# Editing a minibinder against a peptidase A2 domain-containing protein

The target is a peptidase A2 domain-containing protein from Eubacteriales.

Target sequence: MNKRILSVFTEKYTKIENRLLNKVVLCANEIVDQALAQWDTGATNTCISEEIASRYKLKPISYAQSKTPSGVLTAPIYLMDIILNNEVIFTDWNVMVSKIGAQGIDILIGMDIISKGDFAISNYDGKTQFSFRLPSQQDVDYKNGESNDTNKDT

Starting binder: MSEEEKKLQEIEEKLKEMIREVKQLLKENKNDDEKYEILLQILASLILQLLPTVQAKKAVIAIEKNQ

Backbone model:
């Protein structure tokens, strides 16, 4: 088969939410457990809490460098499997550590994952929901109407 | 540890070994879409179905012994 199967999920909430939370499964070093994820288009990279890094016994596989006003900052990169609730698996995914545990979440899912598919949020009738599908299917453009079959030529 | 607990522990360890092996096969077959998709389905079954089922049974047995 020359293409991936379309996988879709929708998370529905009973009110307007300011955080997009759902459950995922994390796997590393033969440890498998459920984890609370926040989906964040403002994050470039997917990050885990320090507690997750410790609990899964993670060791750095590489380092990322970034420039700051005070010099070059080196941050460790780890590997984890991330399984979404539609059973899509990102195996050996690069993750960084950040202080998200103080916000009560285990993993912050960033644009590195979100950009692999189509991500939509709605807040109709006082209820937030978001949907994600993989692989990407089409552009969404409210100015030119919704279409399932083509990019528009103009 | 009871005989049932020992068997469940052995099964759990074998499932973890299978997860590791399937992940290696995924790396080796990245360019074969058909094999890669089958391997992903196998990995999903191991991680989401089989391993949690064994772990849950072990947990129930441990609770019963702590009465």
């Amino acid at each position: 088969m020359n293409k991936r199967i379309l996988s879709v999920f929708t998370e529905k909430y009973t009110k307007i939410e300011n955080r997009l939370l759902n459950k995922v499964v994390l796997c590393a070093n033969e440890i498998v457990d459920q984890a609370l994820a926040q989906w964040d288009t403002g994050a470039t990279n997917t990050c885990i809490s320090e507690e997750i890094a410790s609990r899964y016994k993670l060791k750095p596989i590489s380092y990322a460098q970034s420039k700051t006003p005070s010099g070059v900052l080196t941050a460790p990169i780890y590997l984890m499997d991330i399984i979404l609730n539609n059973e899509v698996i990102f195996t050996d995914w690069n993750v960084m550590v950040s202080k998200i545990g103080a916000q009560g979440i285990d993993i912050l899912i960033g644009m590195d994952i979100i950009s692999k598919g189509d991500f939509a949020i709605s807040n109709y009738d006082g209820k937030t929901q978001f949907s994600f599908r993989l692989p990407s299917q089409q552009d969404v453009d409210y100015k030119n109407g919704e279409s399932n079959d083509t990019n528009k030529d103009t | 540890m009871s005989e049932e607990e020992k068997k469940l522990q052995e099964i759990e360890e074998k499932l973890k070994e299978m997860i590791r092996e399937v992940k290696q096969l995924l790396k080796e077959n990245k360019n074969d879409d058909e094999k890669y998709e089958i391997l992903l389905q196998i990995l999903a079954s191991l991680i989401l179905q089989l391993l949690p089922t064994v772990q849950a049974k072990k947990a129930v047995i441990a609770i019963e012994k702590n009465q």

All structures and effects on binding are computed from a model of the interface, not measured.

## L43F+A62E

How does L43F+A62E compare with the starting binder, the initial reference?

Prediction: The modelled interaction gets stronger, and both edits are carried forward. On the binder's second helix, Leu43 touches target Ile89, while the larger Phe43 also reaches Asp81 and Ile83. Binder Leu40 gains contact with target Ile89 too. Position 62 makes no lasting contact before or after, so wider hydrophobic coverage is a plausible cause, though neither edit is tested alone.

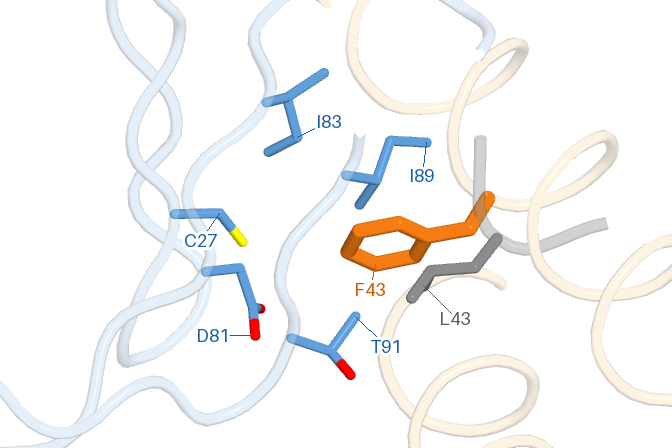
L43F, with the old side chain gray, the new one orange, and target Cys27, Asp81, Ile83, Ile89 and Thr91 blue. Here and below, any dashes link polar atoms that lie close in one sampled model; a bond that most other predictions lack is treated as absent in the text.

## L40K+Q41K

What follows when L40K+Q41K puts adjacent lysines on the second helix?

Prediction: Predicted affinity rises, making this design the reference. Binder Lys40 keeps leucine's contact with target Ile89 and adds hydrogen bonds to Ser7 and the Glu87 backbone. Lysine may suit this spot because its hydrocarbon stem can pack while its tip donates hydrogen bonds. Position 41 has no stable partner either way.

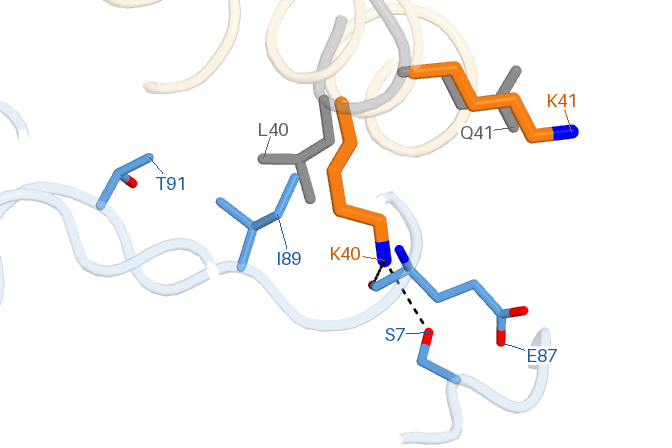
L40K+Q41K beside target Ser7, Glu87, Ile89 and Thr91.

## K23Y+F43N+I47L

How does K23Y+F43N+I47L fare?

Prediction: Predicted binding is far weaker, and the reference stands. In the reference, first-helix Lys23 forms salt bridges with target Asp81 and Asp92. Binder Phe43 rests on target Ile89 and Thr91, and binder Ile47 on Cys27 and Ile83. The edited binder cannot be placed reliably, so lost charge pairing and poorer packing are only inferred causes.

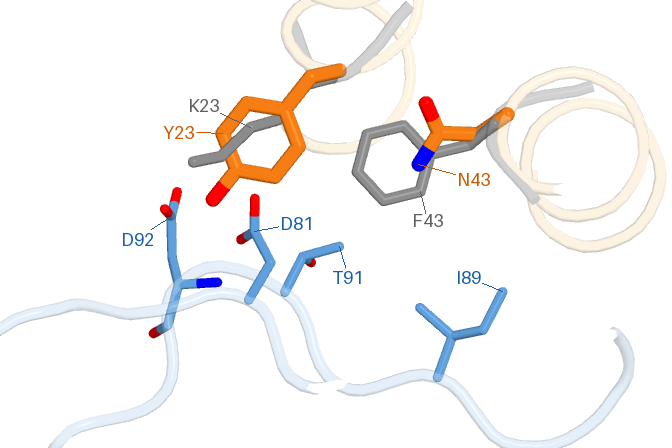
K23Y+F43N overlaid on the reference pose, with target Asp81, Ile89, Thr91 and Asp92.

## E5R+E37A+F43Q

What does E5R+E37A+F43Q do?

Prediction: It is predicted to diminish binding greatly and is discarded. Binder Glu5 has no regular partner, but Glu37 touches target Ile5, and Phe43 covers target Ile89. No trustworthy arrangement emerges after the edits. A polar amide at 43 may be a poor match for that hydrophobic surface.

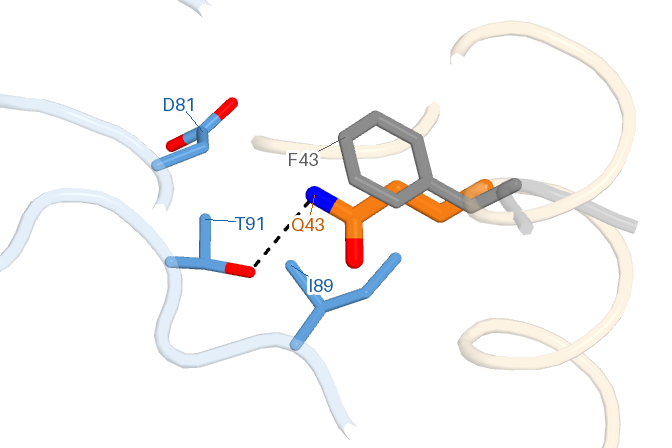
F43Q near target Asp81, Ile89 and Thr91.

## K27Y+E34W+L51Y

What comes of adding aromatic rings through K27Y+E34W+L51Y?

Prediction: Predicted affinity falls, so none is kept. Binder Trp34 gains contact with target Ile5, and Tyr51 retains contact with target Val32 while hydrogen bonding to the Glu30 backbone. However, the salt bridge from binder Lys27 to target Asp92 disappears. That loss may outweigh the gains, but the edits cannot be separated.

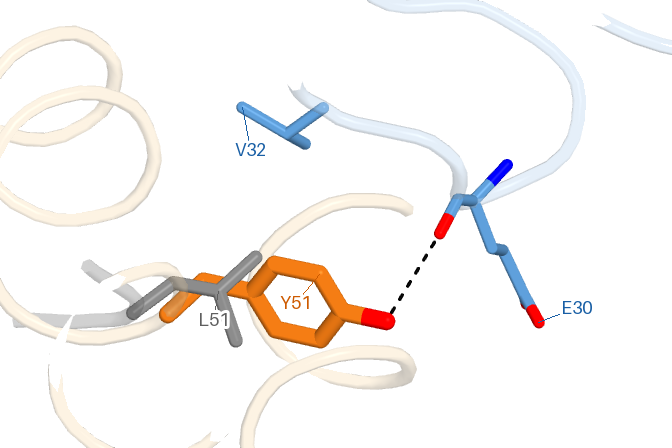
L51Y with target Glu30 and Val32.

## K16R+E34K+A44Y

How does the binder respond to K16R+E34K+A44Y?

Prediction: It becomes a much poorer predicted binder, and the edits are dropped. In the reference, Lys16 lies against target Glu30 and Ala44 against target Asn86, while binder Glu34 is free. A bulky tyrosine at 44 could crowd the interface, although without a dependable model of the complex this remains conjecture.

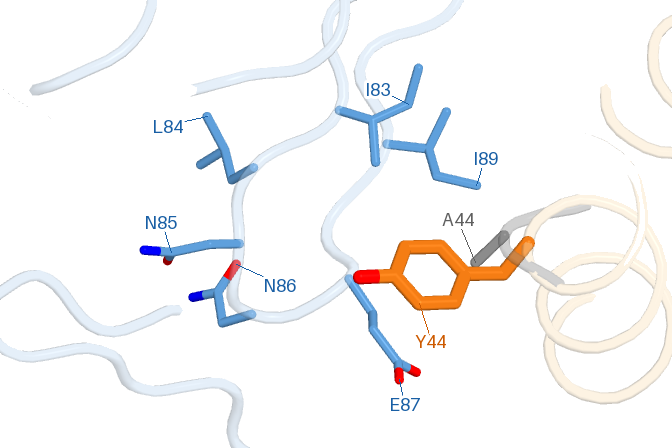
A44Y among target Ile83, Leu84, Asn85, Asn86, Glu87 and Ile89.

## E5R+K40Q+F43S

Which way does E5R+K40Q+F43S move the modelled interaction?

Prediction: The modelled interaction gets weaker, leaving the reference in place. Binder Ser43 only grazes target Ile89, which phenylalanine covers. Binder Gln40 hydrogen bonds to the target's Ile89 backbone in place of Ser7 and Glu87, and position 5 stays unengaged. The binder shifts, and its Ile47 leaves target Ile83. Reduced hydrophobic packing is a likely contributor.

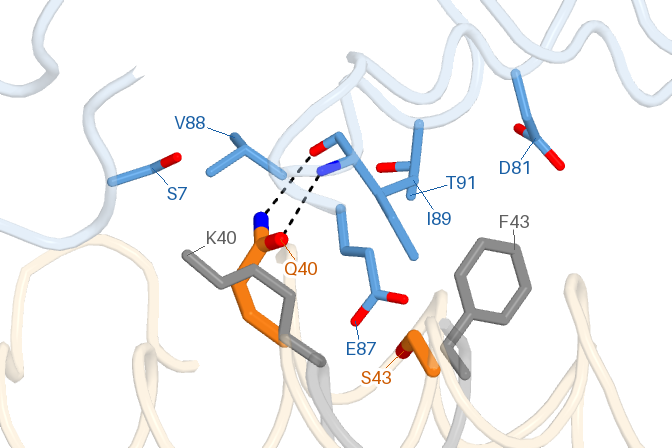
K40Q+F43S with target Ser7, Asp81, Glu87, Val88, Ile89 and Thr91.

## E17K+D33G+V60A

What is the effect of E17K+D33G+V60A?

Prediction: Predicted binding is weaker, and the design is set aside. Binder Asp33 merely brushes target Lys3 and Arg4, and none of the new residues holds a target contact. The contacts do not explain the result, though glycine could make the second helix less stable.

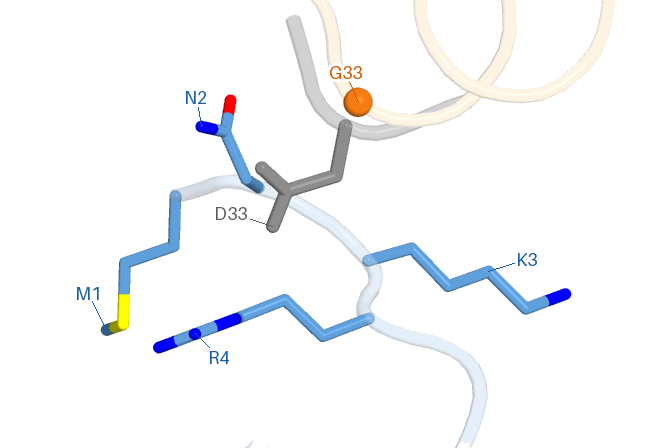
D33G near target Met1, Asn2, Lys3 and Arg4.

## E34D+Y36R

How does E34D+Y36R compare with the reference?

Prediction: It is a poorer predicted binder and is not retained. Binder Arg36 hydrogen bonds to target Thr91, which tyrosine hardly reaches, while position 34 remains free. Elsewhere, binder Lys40 loses its hydrogen bonds to target Ser7 and Glu87, and binder Glu37 leaves target Ile5. The new bond may not repay those losses.

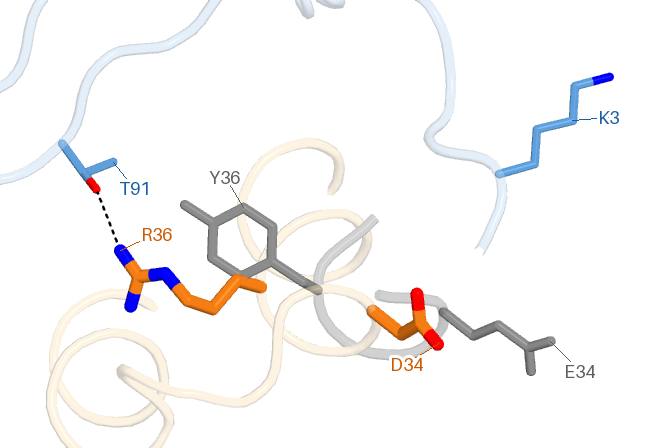
E34D+Y36R with target Lys3 and Thr91.

## K6R+D33G+F43H

What happens with K6R+D33G+F43H?

Prediction: Predicted affinity falls steeply, so the reference holds. Binder Lys6 and Asp33 have little or no target contact to lose, whereas Phe43 sits on target Ile89 and Thr91. The new complex is too uncertain to read. Histidine keeps a ring but is more polar, which may make it a poor partner for isoleucine.

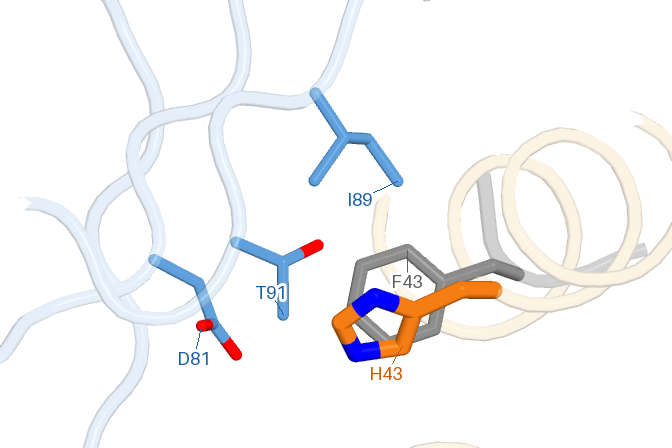
F43H beside target Asp81, Ile89 and Thr91.

## E37S+A44L

Where does E37S+A44L leave the design?

Prediction: Predicted binding is about the same, and the reference is kept. Binder Ala44 touches target Asn86, while Leu44 reaches Ile83, Glu87 and Ile89. The binder shifts, however, and loses the contacts from its position 37 to target Ile5, Lys40 to Ser7, Phe43 to Thr91 and Ile47 to Cys27. Gains and losses appear to cancel.

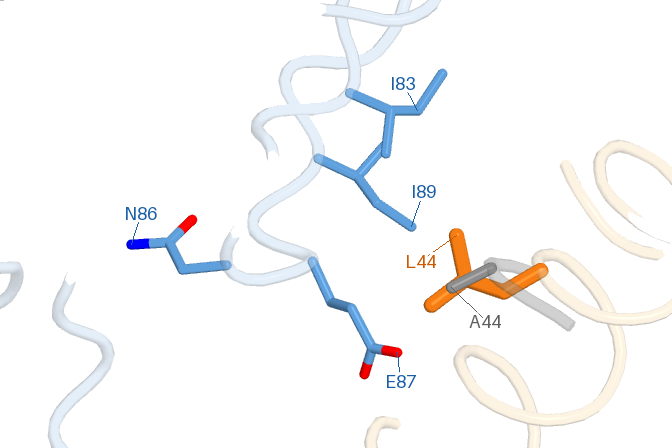
A44L with target Ile83, Asn86, Glu87 and Ile89.

## K27Q+F43L+L51F

What results from K27Q+F43L+L51F?

Prediction: Predicted binding is far stronger, and this design becomes the reference. Binder Phe51 extends beyond leucine's contact with target Val32 to Asp33 and Gln34, while the restored Leu43 still covers target Ile89. The binder repositions, bringing its Lys40 against target Thr91, Ala44 against Ile89 and Ile47 against Asp81. This new seating may explain the gain. The salt bridge from position 27 to target Asp92 and the Lys40 bond to target Ser7 both vanish, so neither seems essential.

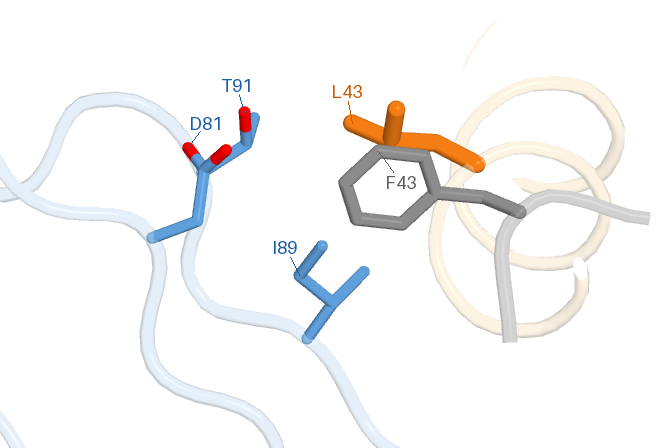
F43L next to target Asp81, Ile89 and Thr91.

## K16E+A44R+F51I

How does K16E+A44R+F51I fare?

Prediction: The modelled interaction gets much weaker, and the edits are dropped. With no reliable placement, only the old contacts offer clues. Binder Glu16 would put a like charge beside target Glu30, Arg44 would bring bulk and charge to target Ile89, and Ile51 removes the ring lying along target Val32 to Gln34. Any of these could contribute.

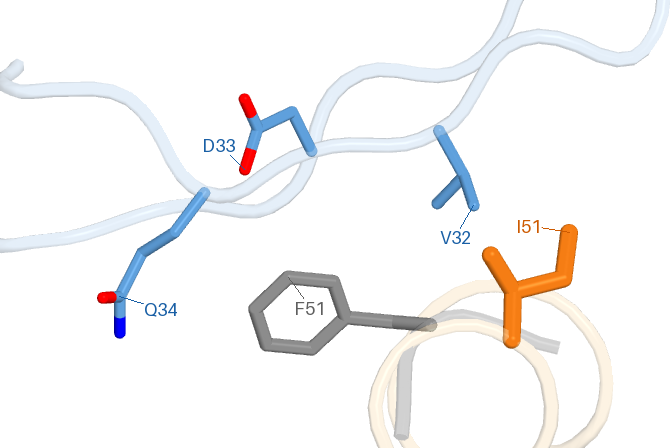
F51I overlaid on the reference pose, with target Val32, Asp33 and Gln34.

## K23R+F51L

What does K23R+F51L do?

Prediction: The pair is predicted to diminish binding sharply and is not kept. Arginine preserves the charge that binder Lys23 offers target Asp81 and Asp92, but changes its shape. Leucine at 51 offers the target's Val32 strand less surface than phenylalanine. The complex cannot be modelled with confidence, so the cause is unresolved.

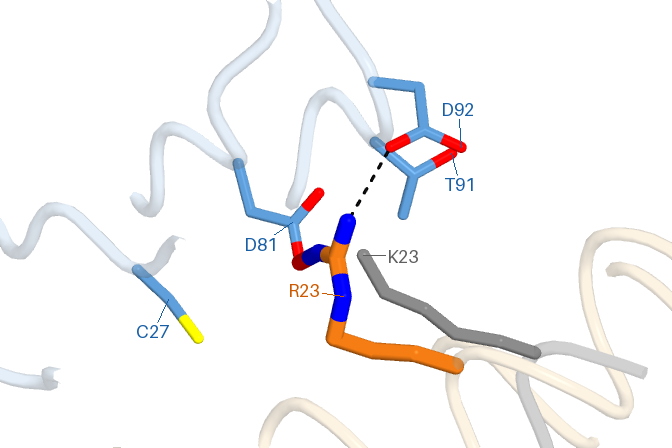
K23R with target Cys27, Asp81, Thr91 and Asp92.

## D33E+F51L

How does D33E+F51L compare with the reference?

Prediction: This is a far poorer predicted binder, and the reference stays. Binder Asp33 has no persistent target contact, so suspicion falls on removing the Phe51 ring from target Val32, Asp33 and Gln34. No credible arrangement is available to check this, and D33E may also matter.

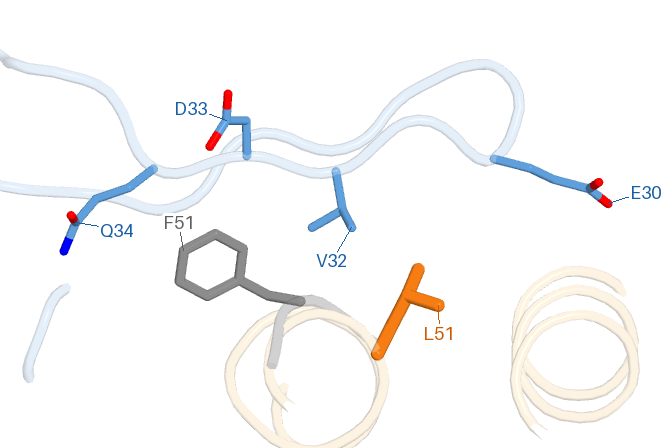
F51L overlaid on the reference pose, with target Glu30, Val32, Asp33 and Gln34.

## R20Q+K41T+Q55R

What follows from R20Q+K41T+Q55R?

Prediction: Predicted affinity falls, and the edits are left behind. On the binder's first helix, neutral Gln20 gives up arginine's salt bridge with target Glu30. Binder positions 41 and 55 lose only glancing contacts with target Ile5 and Asp33, making the missing charge pair the likeliest cause.

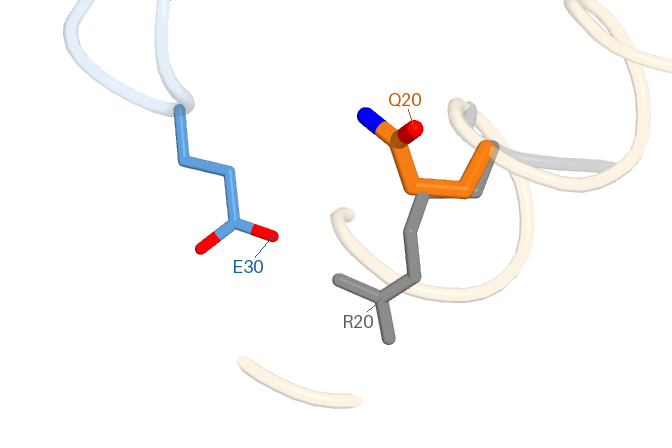
R20Q beside target Glu30.

## D33E+F51L+P52A

What is the effect of D33E+F51L+P52A?

Prediction: It is predicted to boost binding and becomes the reference. Binder Leu51 keeps contact with target Val32 and Asp33, trading Gln34 for Val25. Binder positions 33 and 52 have no lasting partners before or after. Yet D33E+F51L alone fares far worse, so P52A makes the difference in this background. Proline disrupts helical hydrogen bonding, and alanine may let the second helix present Leu51 more favorably.

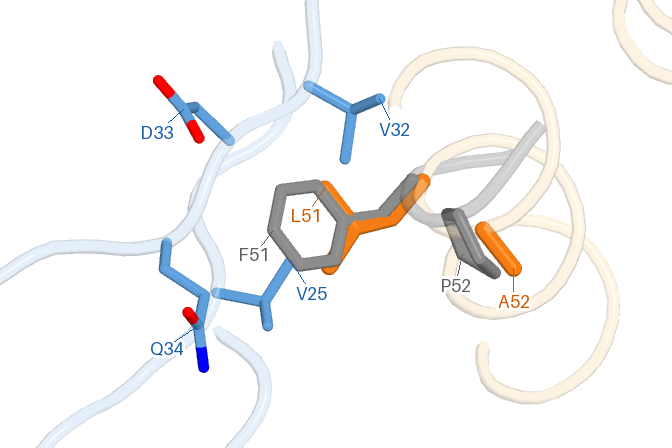
F51L+P52A with target Val25, Val32, Asp33 and Gln34.

## E34D+A44L+L50K

How does the binder respond to E34D+A44L+L50K?

Prediction: Predicted binding is much weaker, and the reference is unchanged. Binder Leu44 adds target Ile83 and Glu87 to alanine's contact with Ile89, but binder Leu48 loses target Val25 and Ile83. Binder Lys50 stays on target Val32 and bonds to the Glu30 backbone, while Asp34 just skims target Asn2. Disturbed Leu48 packing or a charge beside valine may be responsible. A44L appears earlier without a net cost, so it cannot simply take the blame.

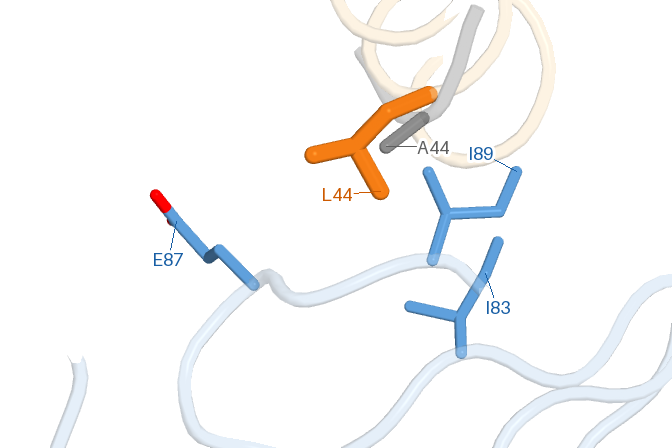
A44L against target Ile83, Glu87 and Ile89.

## The resulting design

The best design comes from D33E+F51L+P52A and is a far better predicted binder than the start, with a confidently modelled interface. Its net edits are K27Q+D33E+L40K+Q41K+P52A+A62E, as positions 43 and 51 have both returned to leucine.

Final binder: MSEEEKKLQEIEEKLKEMIREVKQLLQENKNDEEKYEILKKILASLILQLLATVQAKKAVIEIEKNQ

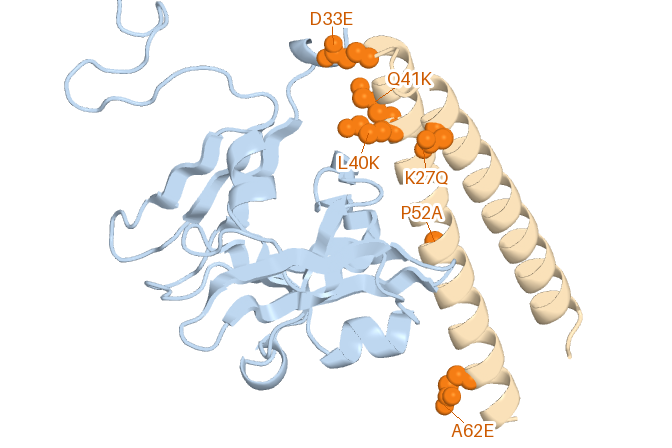
The final complex, with the target pale blue, the binder pale orange and side chains that differ from the start as orange spheres.

## What this target wants from a binder

The predictions favor a hydrophobic second helix lying across the target's strands. Binder Leu43 and Ala44 cover target Ile89, while Ile47 meets target Cys27, Asp81 and Ile83. Binder Leu48 meets target Val25, Ile83 and Glu87, and binder Leu50 and Leu51 share target Val32. Leucine or phenylalanine can serve at 43 and 51, although in the later designs Leu51 is favored with alanine rather than proline at 52. A long side chain such as lysine suits position 40, over target Ile89 and Thr91.

On the first helix, the predictions favor positive charges facing the target's acidic residues: binder Lys16 and Arg20 at target Glu30, and Lys23 at target Asp81 and Asp92.

They disfavor designs with polar residues at 43, tyrosine or arginine at 44, lysine at 50, glycine at 33, or replacements for those first-helix charges. Each of these cautions comes from edits made in combination, so none is established on its own.